# Substitutions in a nanobody against a putative Se/S carrier protein

The target is a putative Se/S carrier protein-like domain-containing protein from Bacillota.

Target sequence, possibly a single domain: MKHYILFHSYTSGLALESLLKKEKIKYTIVPTPRELSVSCGICMEYKKEDEEAIKKLVDGNSISIIGFKSLEKTYKSFY

Starting nanobody sequence: QVKLEESGGGLVQAGRSLRLSCAASEHLSSFFLIGWFRQAPGKERESVAVIFLPSGRISYADSVKGRFTISRDNAKKTLYLQMNSLKPEDTAVYYCAAGPRSRPFGFSWGQGTQVTVSS

Modelled complex:
């Protein structure tokens, strides 16, 4: 299960990146998955364990985001 | 300090093509990402096409997918945007931007090049 934050624009991404760096919360900047394609082609991947802390930062700093989305990333092979 | 310089903009008729160039002051592989952004009057600056340099993955905005192609020449420290089948809604100032590995959204920006597409 992969977890993503989607942005309307890069400026929201910059704002959140600055806060996550300050709070030492790990994240990865990735291409927005095709399944979640919206206005911004860049999004942020994060660990589920950090989700509540990130939501508090978003709300507390009034960062405008599209939302939090999750995708099953792992393909399981069946024999 | 990274310097980026765009060129290749201009006035072009709808349906035609343009190729933008962005010359960087350092090797492109030193960045986490590098790409093209654009800003139309009264709108926010939006991503157009981005290369994620560790993986080589490319992301395009839906509005340009299939029409625009991002590419690079590492030896020349140059990023390109091939813009085909141009539409009036592609009219904007196009910016080259590069994000360092330490803070990928902390972009260095070029000065921009105007692209105007007439019908």
């Amino acid at each position: 299960m992969k977890h993503y934050i989607l942005f309307h624009s890069y400026t929201s991404g910059l704002a959140l990146e600055s806060l996550l760096k300050k709070e030492k919360i790990k994240y990865t900047i990735v291409p927005t998955p095709r399944e979640l394609s919206v206005s911004c082609g860049i999004c942020m991947e994060y660990k589920k364990e950090d989700e509540e802390a990130i939501k508090k930062l978003v709300d507390g700093n009034s960062i405008s985001i599209i939302g939090f989305k999750s995708l099953e990333k792992t393909y399981k092979s069946f024999y | 300090q990274v310097k980026l310089e765009e060129s290749g903009g201009g006035l072009v008729q709808a349906g035609r093509s343009l190729r933008l160039s962005c010359a960087a002051s350092e090797h492109l592989s030193s960045f986490f990402l590098i790409g093209w952004f654009r800003q139309a009057p009264g709108k926010e600056r939006e991503s157009v096409a981005v290369i994620f340099l560790p993986s080589g993955r490319i992301s395009y905005a839906d509005s340009v997918k299939g029409r625009f192609t991002i590419s690079r020449d590492n030896a020349k420290k140059t990023l390109y945007l091939q813009m085909n089948s141009l539409k009036p809604e592609d009219t904007a100032v196009y910016y080259c931007a590069a994000g360092p590995r330490s803070r990928p959204f902390g972009f260095s920006w070029g000065q921009g090049t105007q692209v105007t597409v007439s019908s």

All structures and binding effects described here are inferred by computation, and none has been measured.

(1) The first trial makes the substitution F32Y in CDR1 of the nanobody (numbered sequentially along the chain), and computed binding goes up sharply. The original phenylalanine rests against target I29. Tyrosine keeps this contact and adds a hydrogen bond to the backbone of the same residue. Because I29 lies in a strand, the likely explanation is that the new hydroxyl finds an available backbone partner there while the ring continues to cover nonpolar surface. This variant becomes the working design.

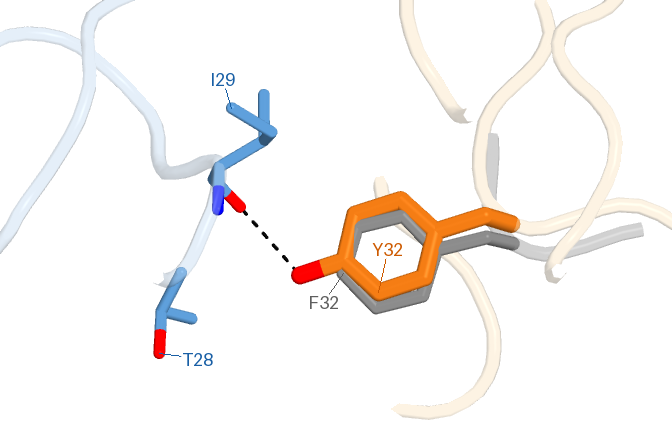
F32Y beside target T28 and I29, with the old side chain in gray, the new one in orange and target residues in blue. Here and below, any dashes link polar atoms that lie close in one sampled model; the text follows the consensus of the predictions, so the two can differ.

(2) Combining Y32V with the CDR3 substitutions S102D, G106N and F107M gives a variant that ranks far worse and cannot be placed reliably on the target. In the working design, the backbone of binder S102 hydrogen-bonds to target K21, G106 grazes target L14 and E17, and F107 lies against target Y10. Valine cannot supply the hydrogen bond just gained at position 32, which may contribute, although the four effects cannot be separated.

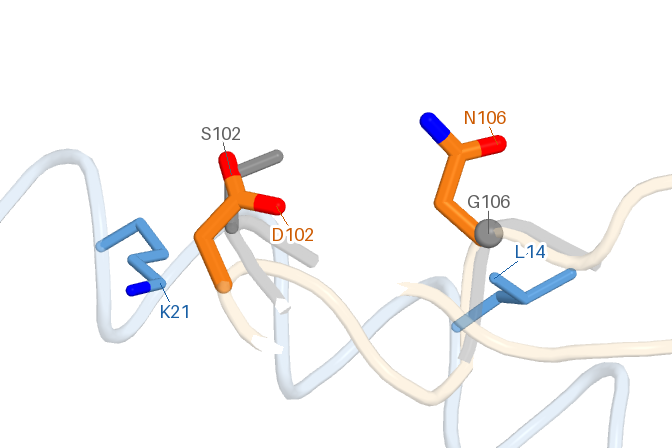
S102D and G106N with target L14 and K21.

(3) P54G, in CDR2, leaves computed binding essentially unchanged. Neither proline nor glycine makes a lasting contact with the target, and the loop appears to tolerate the extra backbone freedom. The working design keeps its proline.

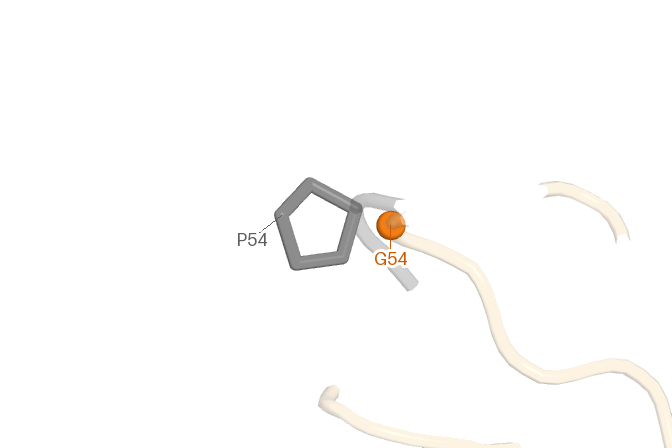
P54G, with no target residue near enough to be shown.

(4) With the neighbouring substitution L53S, the design ranks about the same. This position also has no stable contact before or after, which probably explains why exchanging a hydrophobic side chain for a small polar one matters little. The substitution is not retained.

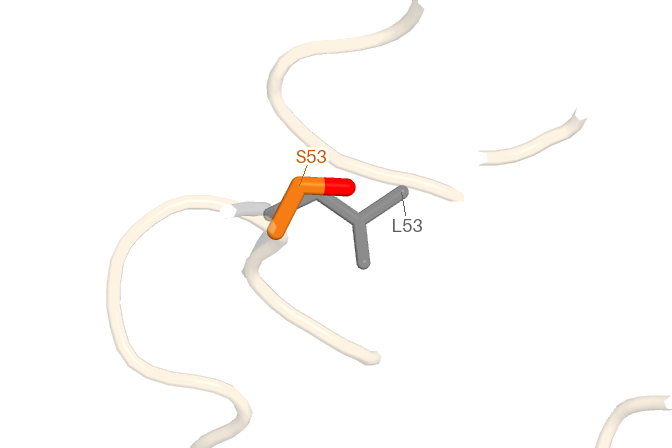
L53S, with no target residue within drawing range.

(5) F105Y adds a hydroxyl to a CDR3 ring, and computed binding goes down steeply. Binder F105 nestles among target F7, the helix residues Y10, G13, L14 and E17, and the strand residues I29 and I42, while its backbone hydrogen-bonds to E17. The variant has no dependable pose. This largely nonpolar pocket plausibly lacks either the room or the polar partner for a hydroxyl, so the same chemical change that helps at position 32 is costly here.

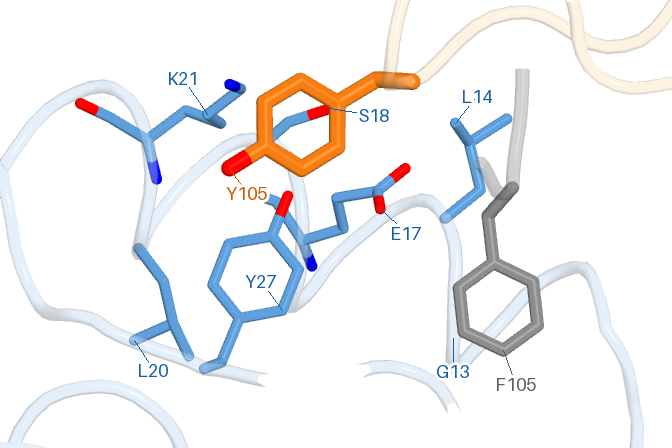
F105Y, superimposed on the working design's pose, among target G13, L14, E17, S18, L20, K21 and Y27.

(6) The next trial joins L33M in CDR1, F52T in CDR2, and P104A and F105Y in CDR3, and it ranks far worse. Before substitution, binder F52 covers target I29, V30, P31 and I42, P104 leans on target I29, and L33 only brushes that residue. No convincing complex is predicted afterwards. F105Y is damaging enough alone that the result says little about the other three.

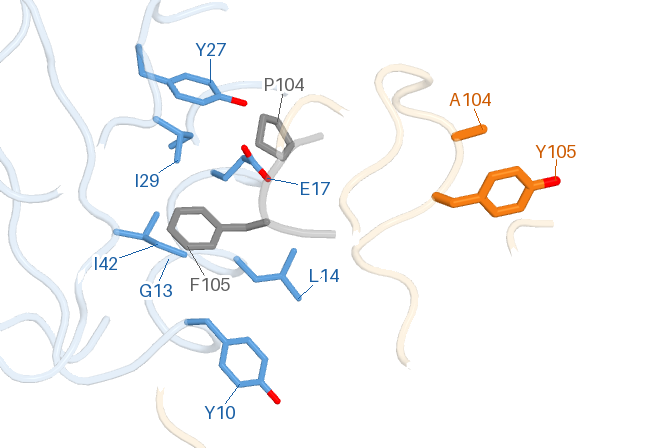
F105Y and P104A, overlaid on the earlier pose, with target Y10, G13, L14, E17, Y27, I29 and I42.

(7) When Y32F, V50A, F52Y and G106S are made together, computed binding goes down by a wide margin, and the binding mode becomes uncertain. The reversion at binder position 32 removes the hydroxyl favored in the first trial. In CDR2, V50A shortens a side chain that meets target I42, and F52Y brings a polar group to a nonpolar patch. Serine replaces a CDR3 glycine that only skims the target helix. The reversion probably accounts for some of the loss, but the share of each substitution is unknown.

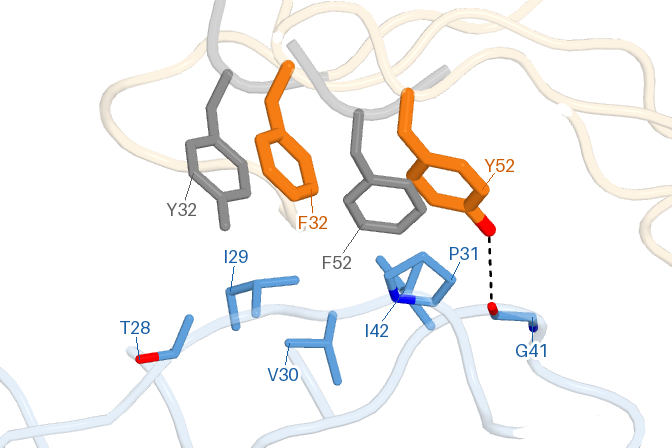
F52Y and Y32F near target T28, I29, V30, P31, G41 and I42.

(8) On its own, F52M ranks far worse. Methionine is hydrophobic, but it is narrower and more flexible than the ring that spans target I29, V30, P31 and I42. With no trustworthy pose for the variant, the reason is an inference: this patch seems to need the shape of phenylalanine as well as its nonpolar character.

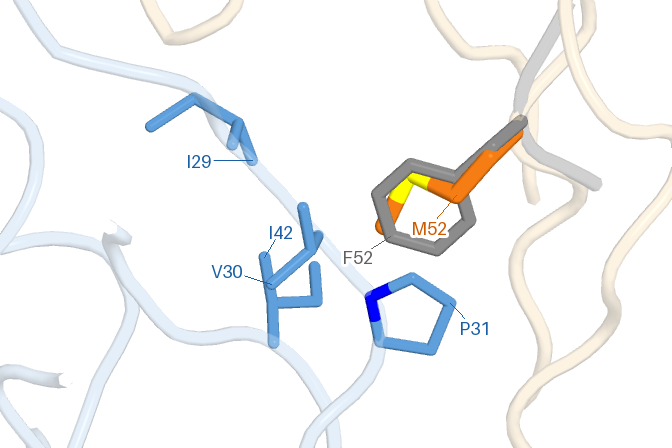
F52M with target I29, V30, P31 and I42.

(9) The CDR3 substitution P104R sends computed binding far down. Proline contacts target I29 and restricts the binder's backbone immediately before the pocket residue at 105. Arginine releases that restraint and brings a long, charged side chain toward a hydrophobic surface. Either effect could explain why the variant finds no well-defined placement.

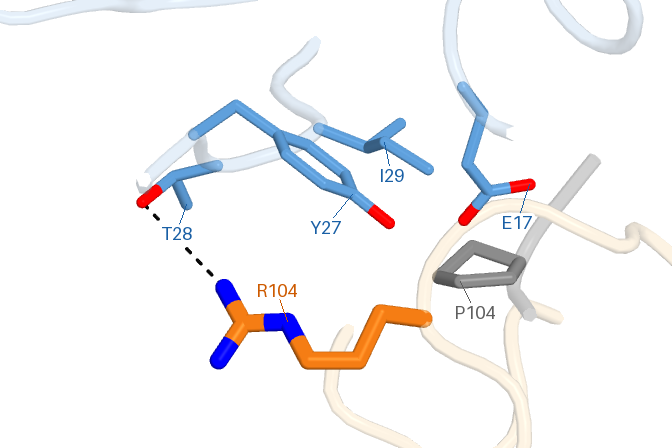
P104R near target E17, Y27, T28 and I29.

(10) A variant carrying F52Q, S102G, R103W and F105Y ranks far worse, and its pose is unresolved. It gives up the aromatic ring at binder position 52 and may loosen the backbone that bonds to target K21. It also replaces binder R103, which lies along target E17 and hydrogen-bonds to target S18. Since the unfavorable F105Y is again present, none of these other changes can be judged individually.

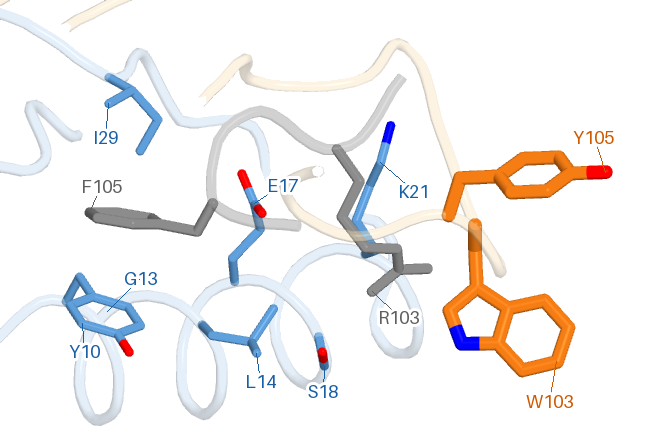
F105Y and R103W, placed on the earlier pose, with target Y10, G13, L14, E17, S18, K21 and I29.

(11) R103G removes the arginine side chain alone, and computed binding goes down greatly. Glycine can reproduce neither the packing against target E17 nor the side-chain hydrogen bond to S18, and it offers no positive charge to complement the glutamate. No reliable complex emerges, so the loss of these interactions cannot be distinguished from greater flexibility in CDR3.

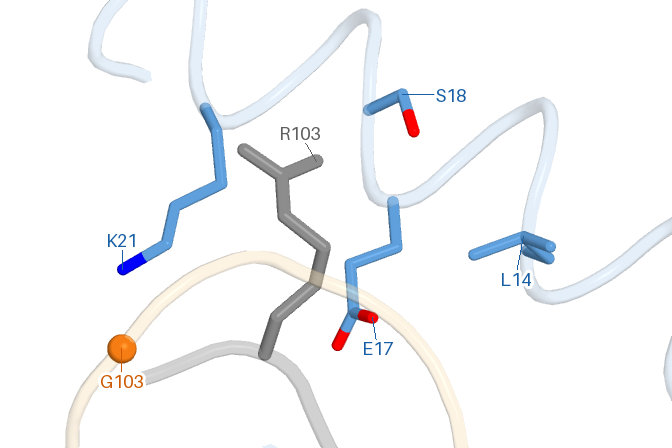
R103G, superimposed on the earlier pose, beside target L14, E17, S18 and K21.

(12) With P104E, the design ranks far worse and lacks a credible pose. A glutamate here might be repelled by target E17, but arginine also fares badly, so the sign of the charge is an insufficient explanation. Both results fit a preference for proline's compact contact with target I29, its constraint on the loop, or both.

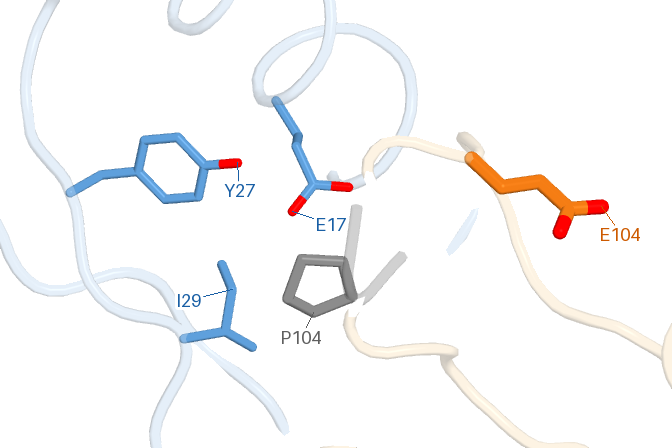
P104E, overlaid on the earlier pose, with target E17, Y27 and I29.

(13) This trial combines P54G and S55D in CDR2 with F105L and G106N in CDR3, and computed binding goes up. Binder positions 54 and 55 remain without steady target contacts. L105 no longer reaches target F7, Y10 or I42, but it still fits against G13, L14, E17 and I29 and keeps the backbone hydrogen bond to E17. Binder N106 now rests on target L14, which glycine only grazed. Leucine may preserve the nonpolar fit while asparagine extends coverage of the helix, although no single substitution can be credited. All four pass into the working design.

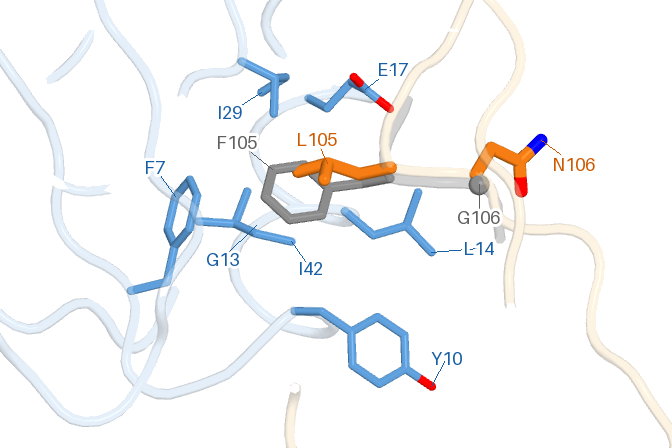
F105L and G106N among target F7, Y10, G13, L14, E17, I29 and I42.

(14) R57N, P104E, L105E and N106F together rank far worse than the new working design. They replace binder residues that touch target P31 (from CDR2 position 57), I29 (from 104), the pocket (from 105) and L14 (from 106), and the variant cannot be positioned with confidence. P104E is already unfavorable alone, and burying a carboxylate at 105 is probably costly too, but the individual contributions remain unresolved.

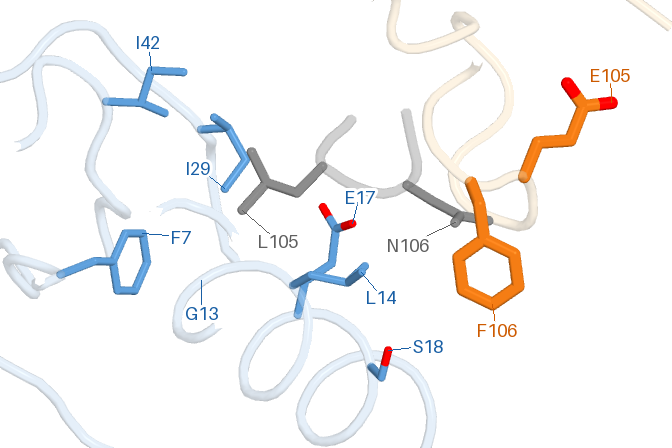
L105E and N106F, placed on the earlier pose, with target F7, G13, L14, E17, S18, I29 and I42.

(15) After V50A in CDR2, computed binding stays about level. Valine sits against target I42, whereas alanine scarcely reaches it. Elsewhere, binder S59 gains packing with target P31 and G41, the L105 backbone gains a hydrogen bond to target Y10, and N106 loses its contact with target L14. These adjustments may offset one another, and the working design keeps valine.

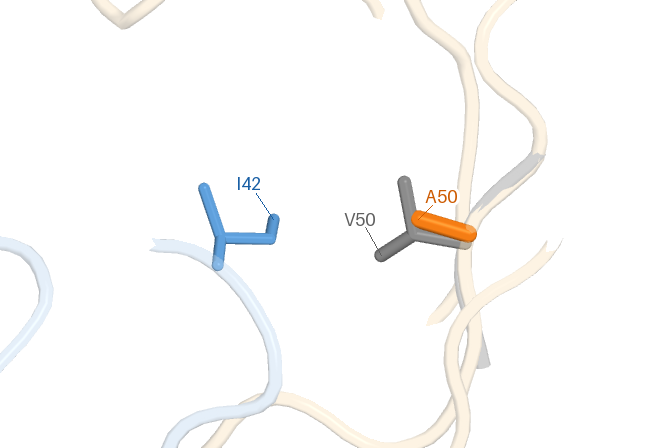
V50A beside target I42.

(16) F52R ranks worse than the working design. Arginine maintains contact with target P31 but gives up I29, V30 and I42. Binder R57 gains a hydrogen bond to the target P31 backbone and S59 settles against target P31 and G41, while N106 loses its packing with target L14. The new contacts apparently do not compensate for the missing ring, in agreement with F52M, and phenylalanine is retained.

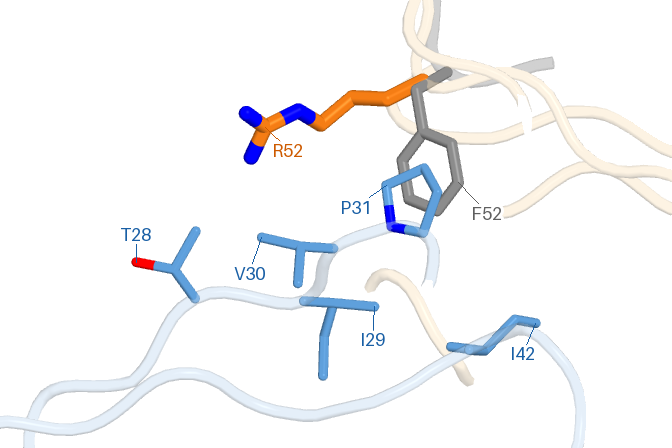
F52R with target T28, I29, V30, P31 and I42.

The best design overall is that of trial 13, which carries F32Y, P54G, S55D, F105L and G106N. It ranks far better than the starting nanobody, and its interface is predicted with confidence.

Final sequence: QVKLEESGGGLVQAGRSLRLSCAASEHLSSFYLIGWFRQAPGKERESVAVIFLGDGRISYADSVKGRFTISRDNAKKTLYLQMNSLKPEDTAVYYCAAGPRSRPLNFSWGQGTQVTVSS

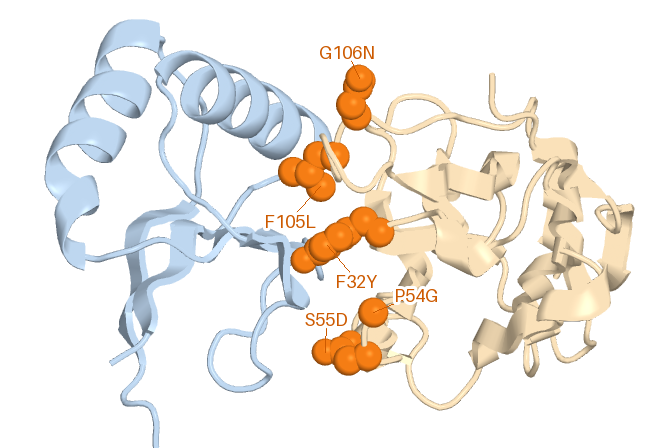
The final complex, with the target in pale blue, the binder in pale orange and the side chains that differ from the start as orange spheres.

Along the target's strands, the predictions favor two aromatic binder residues: a tyrosine at 32 that hydrogen-bonds to the I29 backbone, and a phenylalanine at 52 that covers I29, V30, P31 and I42. In CDR3, they favor proline at 104 and a nonpolar side chain at 105, between the target's helix and strands. Both phenylalanine and leucine fit there, with leucine appearing in the best design alongside N106. Arginine is favored at 103, where in the final model it forms a salt bridge with target E17 and a hydrogen bond with S18.

Around this core, binder F37, R45, F107 and W109 gather on target Y10, R57 meets target P31, and S59 and S102 hydrogen-bond to target G41 and K21, respectively, although no trial isolates these contacts. Binder positions 53 and 54 tolerate the smaller residues tried, as does position 50. The predictions argue against removing the hydroxyl at 32 or adding one at 105, exchanging the ring at 52 for a flexible chain, stripping the side chain from 103, and replacing P104 with a residue of either charge.